The binder covers a two-part surface on 4-hydroxybenzoyl-CoA thioesterase from an Acidimicrobiaceae bacterium. One part mixes greasy side chains with an exposed aspartate, and the other is a largely polar helix near the C-terminus.

Target sequence: MTYSHEVRIRYADCDMQGVVYNAHYLTFVDDAFDCWLRSLDLAFEEVYGWEVMLKKAEITWQTPVKFANKLQIRCEIESWGNTSFTVHFEGKVEDEPSFITSVIYVCVDHENYRPIPVPQELHDHLATAQNS

The starting design is a 63-residue minibinder: NLDGLSPKAKKLLKRIIHRQVMISEFIARNAGDGMSDVARKLLSPKFKYLRQDMEEFIEALQQ

The predicted pose of the binder on its target:
């Protein structure tokens, strides 16, 4: 079961023609993944002692997103590494493909930001949610 | 006496209390007309990591 997130496109997200600025897509997918973690009760870094940090993103734009569009972003885990994992995002507006994104997140210690192995708790929650 | 606990033990205790609250709230918000299979399966990792923190806390008290 994949996670889905809706973005309400605001006036401030757009240029003068009402087209979403390219840089905002990264914010949209990162927020979608954060919401997924919050839905699993995994957004309390001070309690758990680890964080995830965005290391790399690849974005392929298909159809531009415009003001007043409802952007649906689907999230799923693509792969697991030792200290990192990859999340796949697909964006759609009214079932039309808008963009595809692949993001590499690195797990880090909350206090010193050094890379750590993917916490088993993070893995177990995401895997359980996705495979259910 | 919490003042006698090491910093590690204090951190573990706070985390245990937090997990217990979050599990209770998770159950409450998912208990409506029967808990979904996804929600039921998510309880397993939540209890696993609560148990691990409790075991680490006990271990910290013995040192």

Its first helix lies against the target's Asp41, Phe44, Val47 and Tyr48 and reaches Glu121. Its second meets the target's Leu40 and Asp41 and the stretch from Gln120 to Ser132. All structures and binding outcomes here are computed, not measured. Each mutant is made from, and compared with, the best design so far, called the template.

## Mutant 1: R15Q+L42M

Binding with R15Q+L42M is predicted to worsen. Gln15 still touches the target's Val47, as arginine does. Met42 keeps the leucine's contacts with the target's His125, Thr128 and Ala129 but loses Leu40. Either change could be responsible.

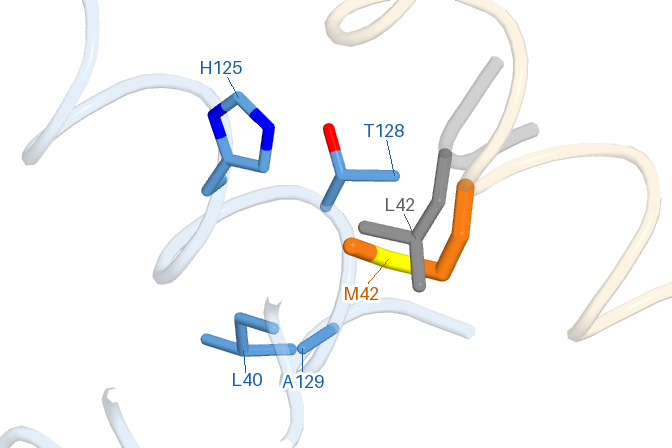
L42M beside the target's Leu40, His125, Thr128 and Ala129, with the old side chain gray, the new one orange and target residues blue. The close-ups each come from a single predicted structure, whose polar contacts are dashed; the discussion ignores those that don't recur across predictions.

## Mutant 2: R29N

Computationally, the binder carrying R29N compares very unfavorably with the template and finds no reliable placement. Arg29 forms a salt bridge with the target's Asp41, which a short, neutral asparagine cannot replace.

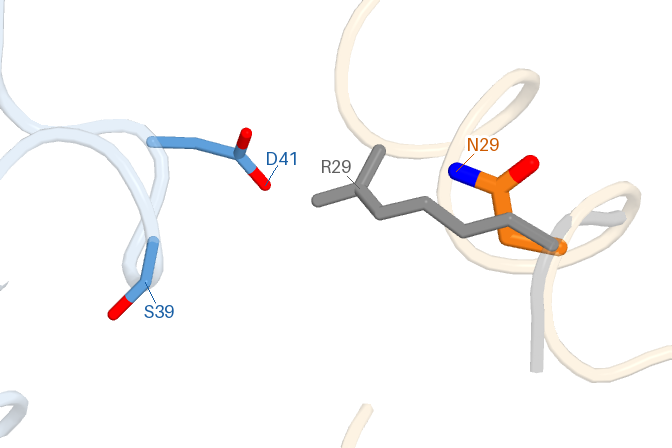
R29N overlaid on the template's pose, near the target's Ser39 and Asp41.

## Mutant 3: R15Q

The predicted outcome for R15Q alone is a loss. Both side chains touch the target's Val47, so the contacts don't explain it. Arginine's length or charge may help, and the first mutant's setback cannot simply be blamed on methionine.

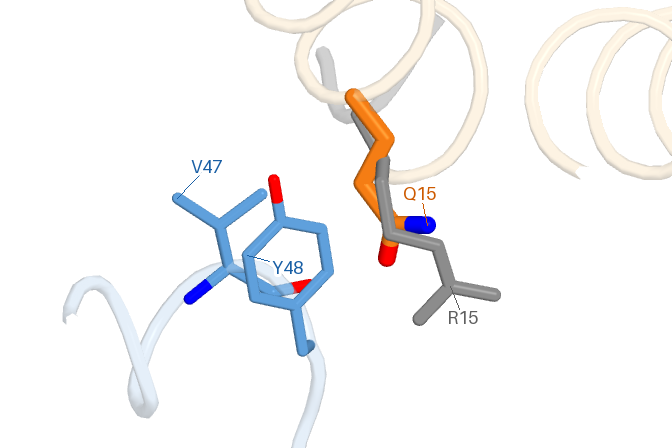
R15Q beside the target's Val47 and Tyr48.

## Mutant 4: L42F

In the model, L42F looks like a much worse binder than the template, and its position is uncertain. Leu42 nestles among the target's Leu40, His125, Thr128 and Ala129. Phenylalanine is also hydrophobic, but its rigid ring may not fit.

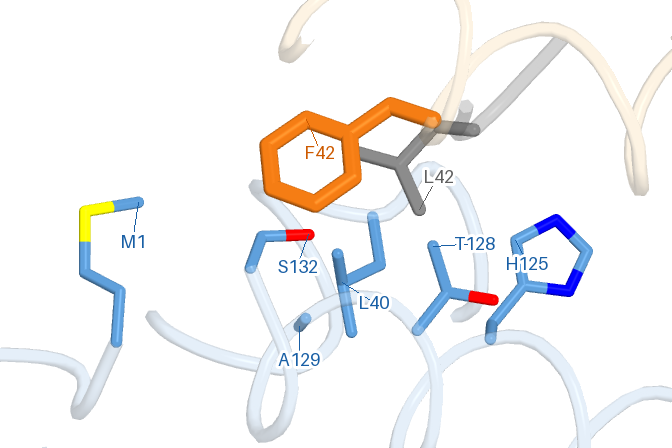
L42F with the target's Leu40, His125, Thr128, Ala129 and Ser132.

## Mutant 5: K46P

K46P is expected to bind far less strongly, with no dependable pose. Lys46 hydrogen-bonds to the target's Leu40 backbone, pairs with Asp41 and leans on His125. Proline cannot make those polar interactions and may also distort the second helix.

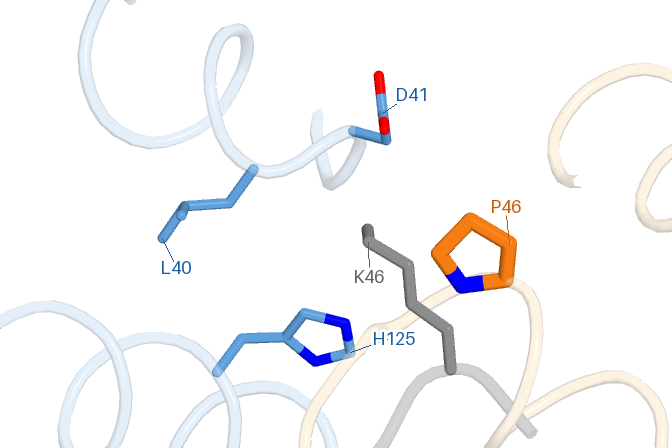
K46P overlaid on the template's pose, near the target's Leu40, Asp41 and His125.

## Mutant 6: P45R+Y49F

Predicted binding with P45R+Y49F worsens sharply, and the complex is poorly defined. Pro45 rests on the target's His125, while Tyr49 hydrogen-bonds to Asp124 and the Gln120 backbone. Removing the tyrosine's hydroxyl or crowding in an arginine could each do harm.

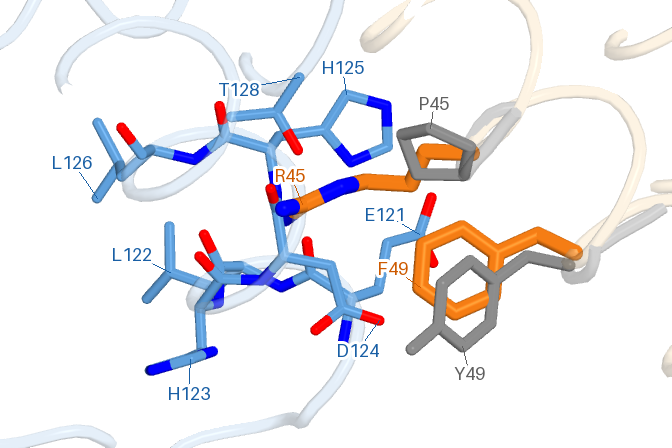
P45R+Y49F overlaid on the template's pose, near the target's Glu121, Asp124, His125 and Thr128.

## Mutant 7: H18N+F26Y

Computationally, H18N+F26Y compares unfavorably with the template. His18 touches the target's Phe44 and Val47, but the smaller asparagine reaches only Val47. Tyr26 settles against the target's Asp41, which phenylalanine only grazes. The lost aromatic contact may outweigh that gain, though neither change is tested alone.

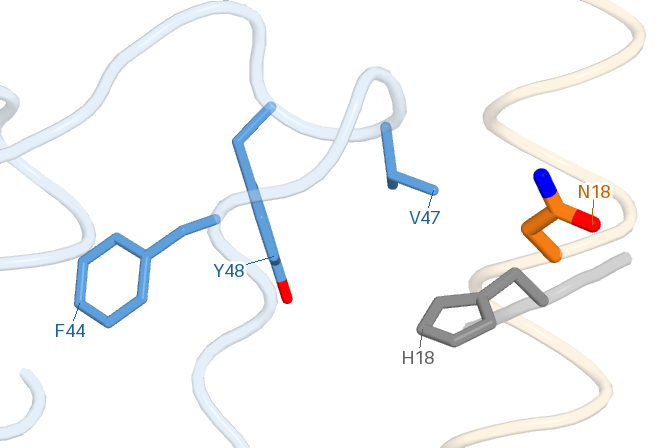
H18N beside the target's Phe44, Val47 and Tyr48.

## Mutant 8: H18R+L42F

The modelled outcome for H18R+L42F is a large loss, without a trustworthy pose. Arginine replaces the ring lying against the target's Phe44 and Val47. L42F is already very damaging alone, so this says little about position 18.

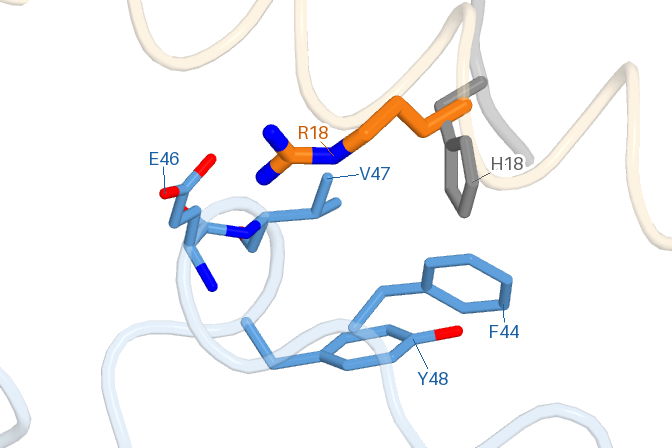
H18R overlaid on the template's pose, near the target's Phe44, Glu46, Val47 and Tyr48.

## Mutant 9: L42E+K48M

L42E+K48M looks like a far worse binder in the prediction, which cannot place it reliably. Glutamate brings charge to the leucine's hydrophobic seat by the target's Leu40, and methionine removes Lys48's salt bridge to the target's Asp124. Both plausibly hurt.

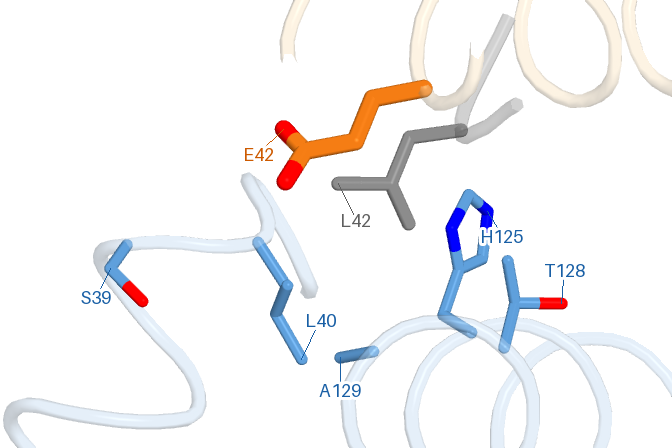
L42E among the target's Ser39, Leu40, His125, Thr128 and Ala129.

## Mutant 10: K41R

K41R is predicted to bind much less strongly, with no settled pose. The binder's Lys41 only brushes the target's Thr128 and Ser132, and arginine keeps its charge, so the contacts offer no explanation.

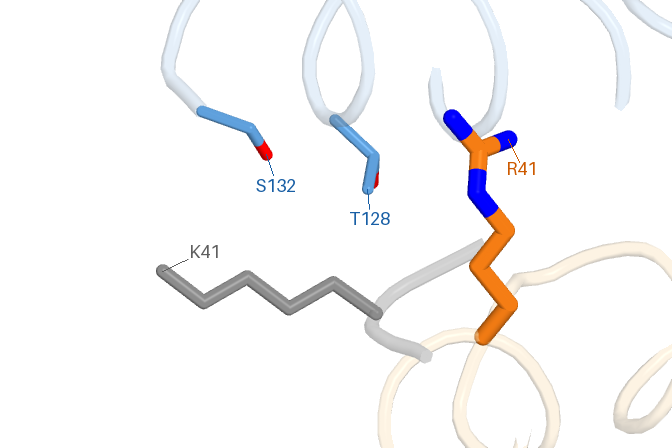
K41R overlaid on the template's pose, near the target's Thr128 and Ser132.

## Mutant 11: E55K

Predicted binding with E55K improves, and this becomes the template. Neither side chain holds a steady target contact, though the binder's His18 now also touches the target's Tyr48. The benefit may be indirect, perhaps because a more positive binder suits this acidic surface.

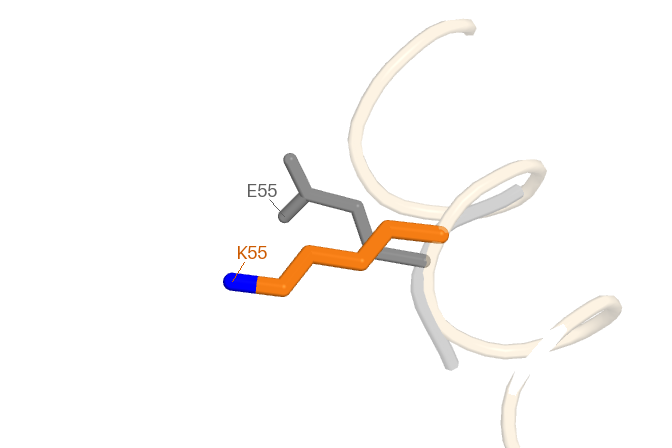
E55K, with no target residue close enough to draw.

## Mutant 12: R15L+R19L

Computationally, R15L+R19L compares very poorly with the new template and lacks a clear pose. Here Arg15 lies against the target's Val47 and Tyr48, while Arg19 touches Tyr48 and pairs with Glu121. Leucines stay greasy but give up reach and charge, which likely matter.

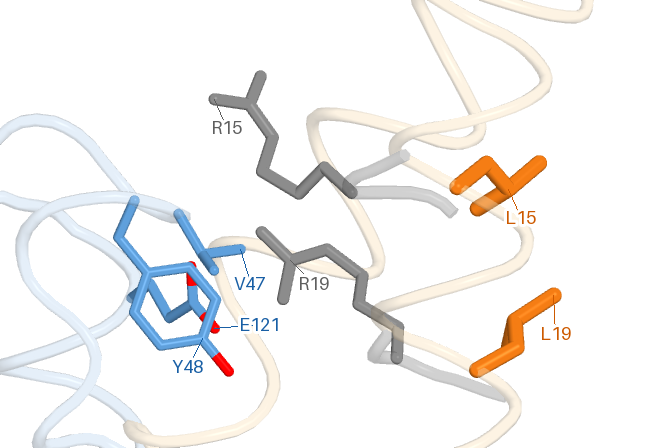
R15L+R19L overlaid on the template's pose, near the target's Val47, Tyr48 and Glu121.

## Mutant 13: R19K+Y49F

The predicted outcome for R19K+Y49F is a loss. Lys19 preserves the arginine's contact with the target's Tyr48 and its salt bridge to Glu121. Phe49 stays in place but drops the hydrogen bonds to the target's Asp124 and the Gln120 and Glu121 backbone. The missing hydroxyl is the likelier cause, although contacts also shift elsewhere.

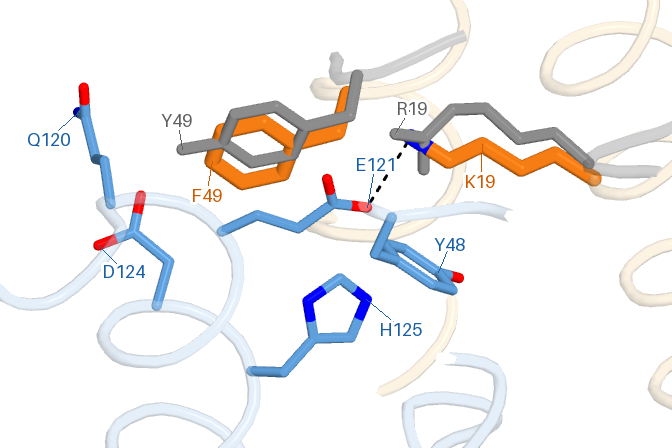
R19K+Y49F with the target's Tyr48, Gln120, Glu121, Asp124 and His125.

## Mutant 14: R15L+R19Q

As modelled, R15L+R19Q looks much worse than the template, and its placement is doubtful. Glutamine is polar but cannot form Arg19's salt bridge with the target's Glu121. Both this mutant and the double leucine carry R15L, so neither isolates that bridge's value.

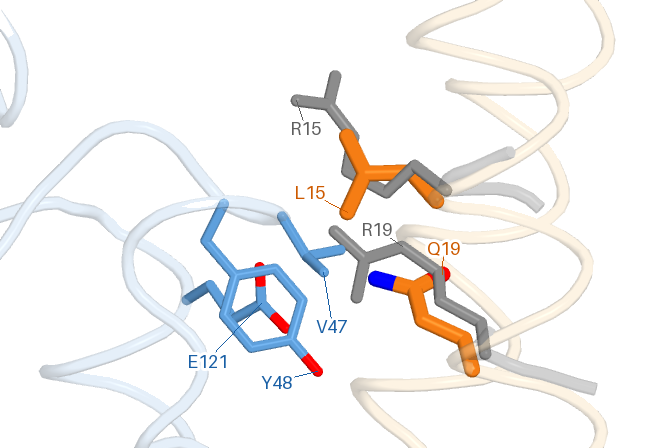
R15L+R19Q overlaid on the template's pose, near the target's Val47, Tyr48 and Glu121.

## Mutant 15: V38Y+P45Y

V38Y+P45Y is expected to bind less strongly. Tyr38 extends the valine's contact with the target's Ser132 to Thr128 and Ala129, while Tyr45 trades the target's His125 for Asp124. The binder's Lys46 also loses His125, and Arg29 loses a hydrogen bond to the target's Ser39 backbone. The larger rings may push their neighbors out of position.

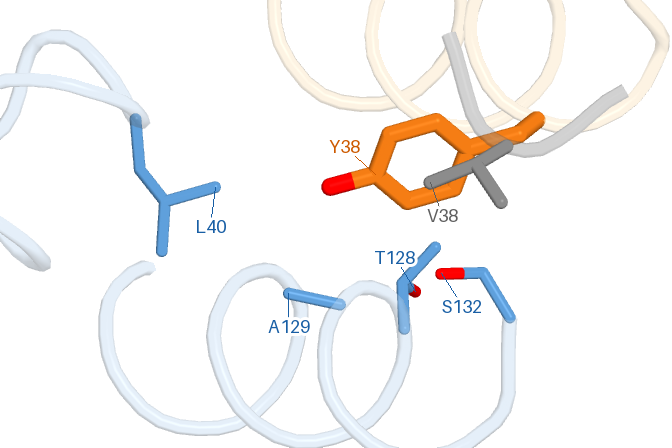
V38Y beside the target's Leu40, Thr128, Ala129 and Ser132.

## Mutant 16: Q20M+P45L

Predicted binding with Q20M+P45L improves, and both changes are kept. Position 20 has no steady target contact before or after. Leu45 retains the proline's contact with the target's His125 and adds Asp124 and Thr128, although the binder's Arg15 and His18 slip off the target's Tyr48. Leucine's broader fit and better helix-forming tendency are plausible reasons, but Met20 may contribute.

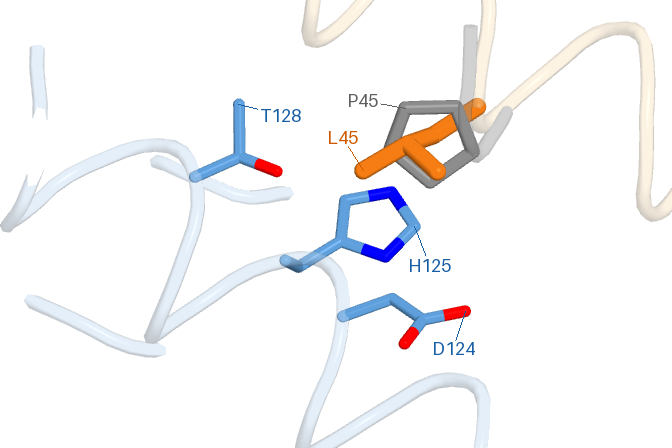
P45L against the target's Asp124, His125 and Thr128.

## What this target wants

The best design carries Q20M+P45L+E55K. It is predicted to bind far better than the start, with a confidently modelled interface.

Final sequence: NLDGLSPKAKKLLKRIIHRMVMISEFIARNAGDGMSDVARKLLSLKFKYLRQDMKEFIEALQQ

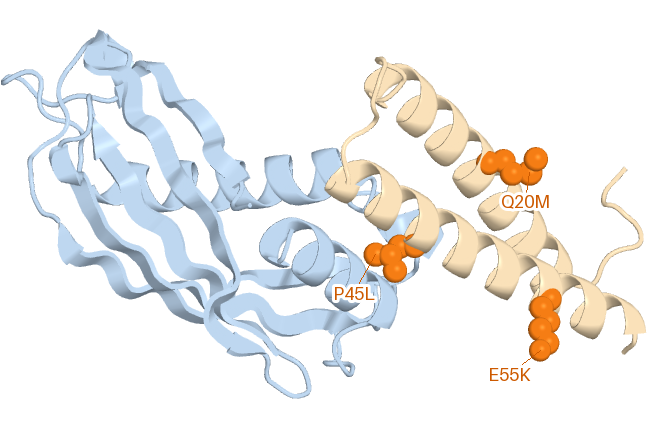
The final complex, with the target pale blue, the binder pale orange and side chains changed from the start as orange spheres.

The predictions favor long, positive side chains facing the target's acids: Arg29 and Lys46 at Asp41, Arg19 at Glu121, and Lys48 at Asp124. The evidence is most direct for positions 29 and 46, which are changed alone. Away from the interface, lysine is preferred to glutamate at 55.

Against the target's His125 and Thr128, the predictions favor medium-sized aliphatic side chains, with leucine at 42 and probably at 45. The binder's His18 and Met22 cover the target's Phe44, Arg15 sits by Val47, and position 49 appears to want tyrosine's hydroxyl for Asp124.

The modelled outcomes argue against removing those positive charges, putting phenylalanine at 42 or proline at 46, and swapping Lys41 for arginine. An acid at 42 and paired tyrosines at 38 and 45 also look unfavorable, though both come from combined changes.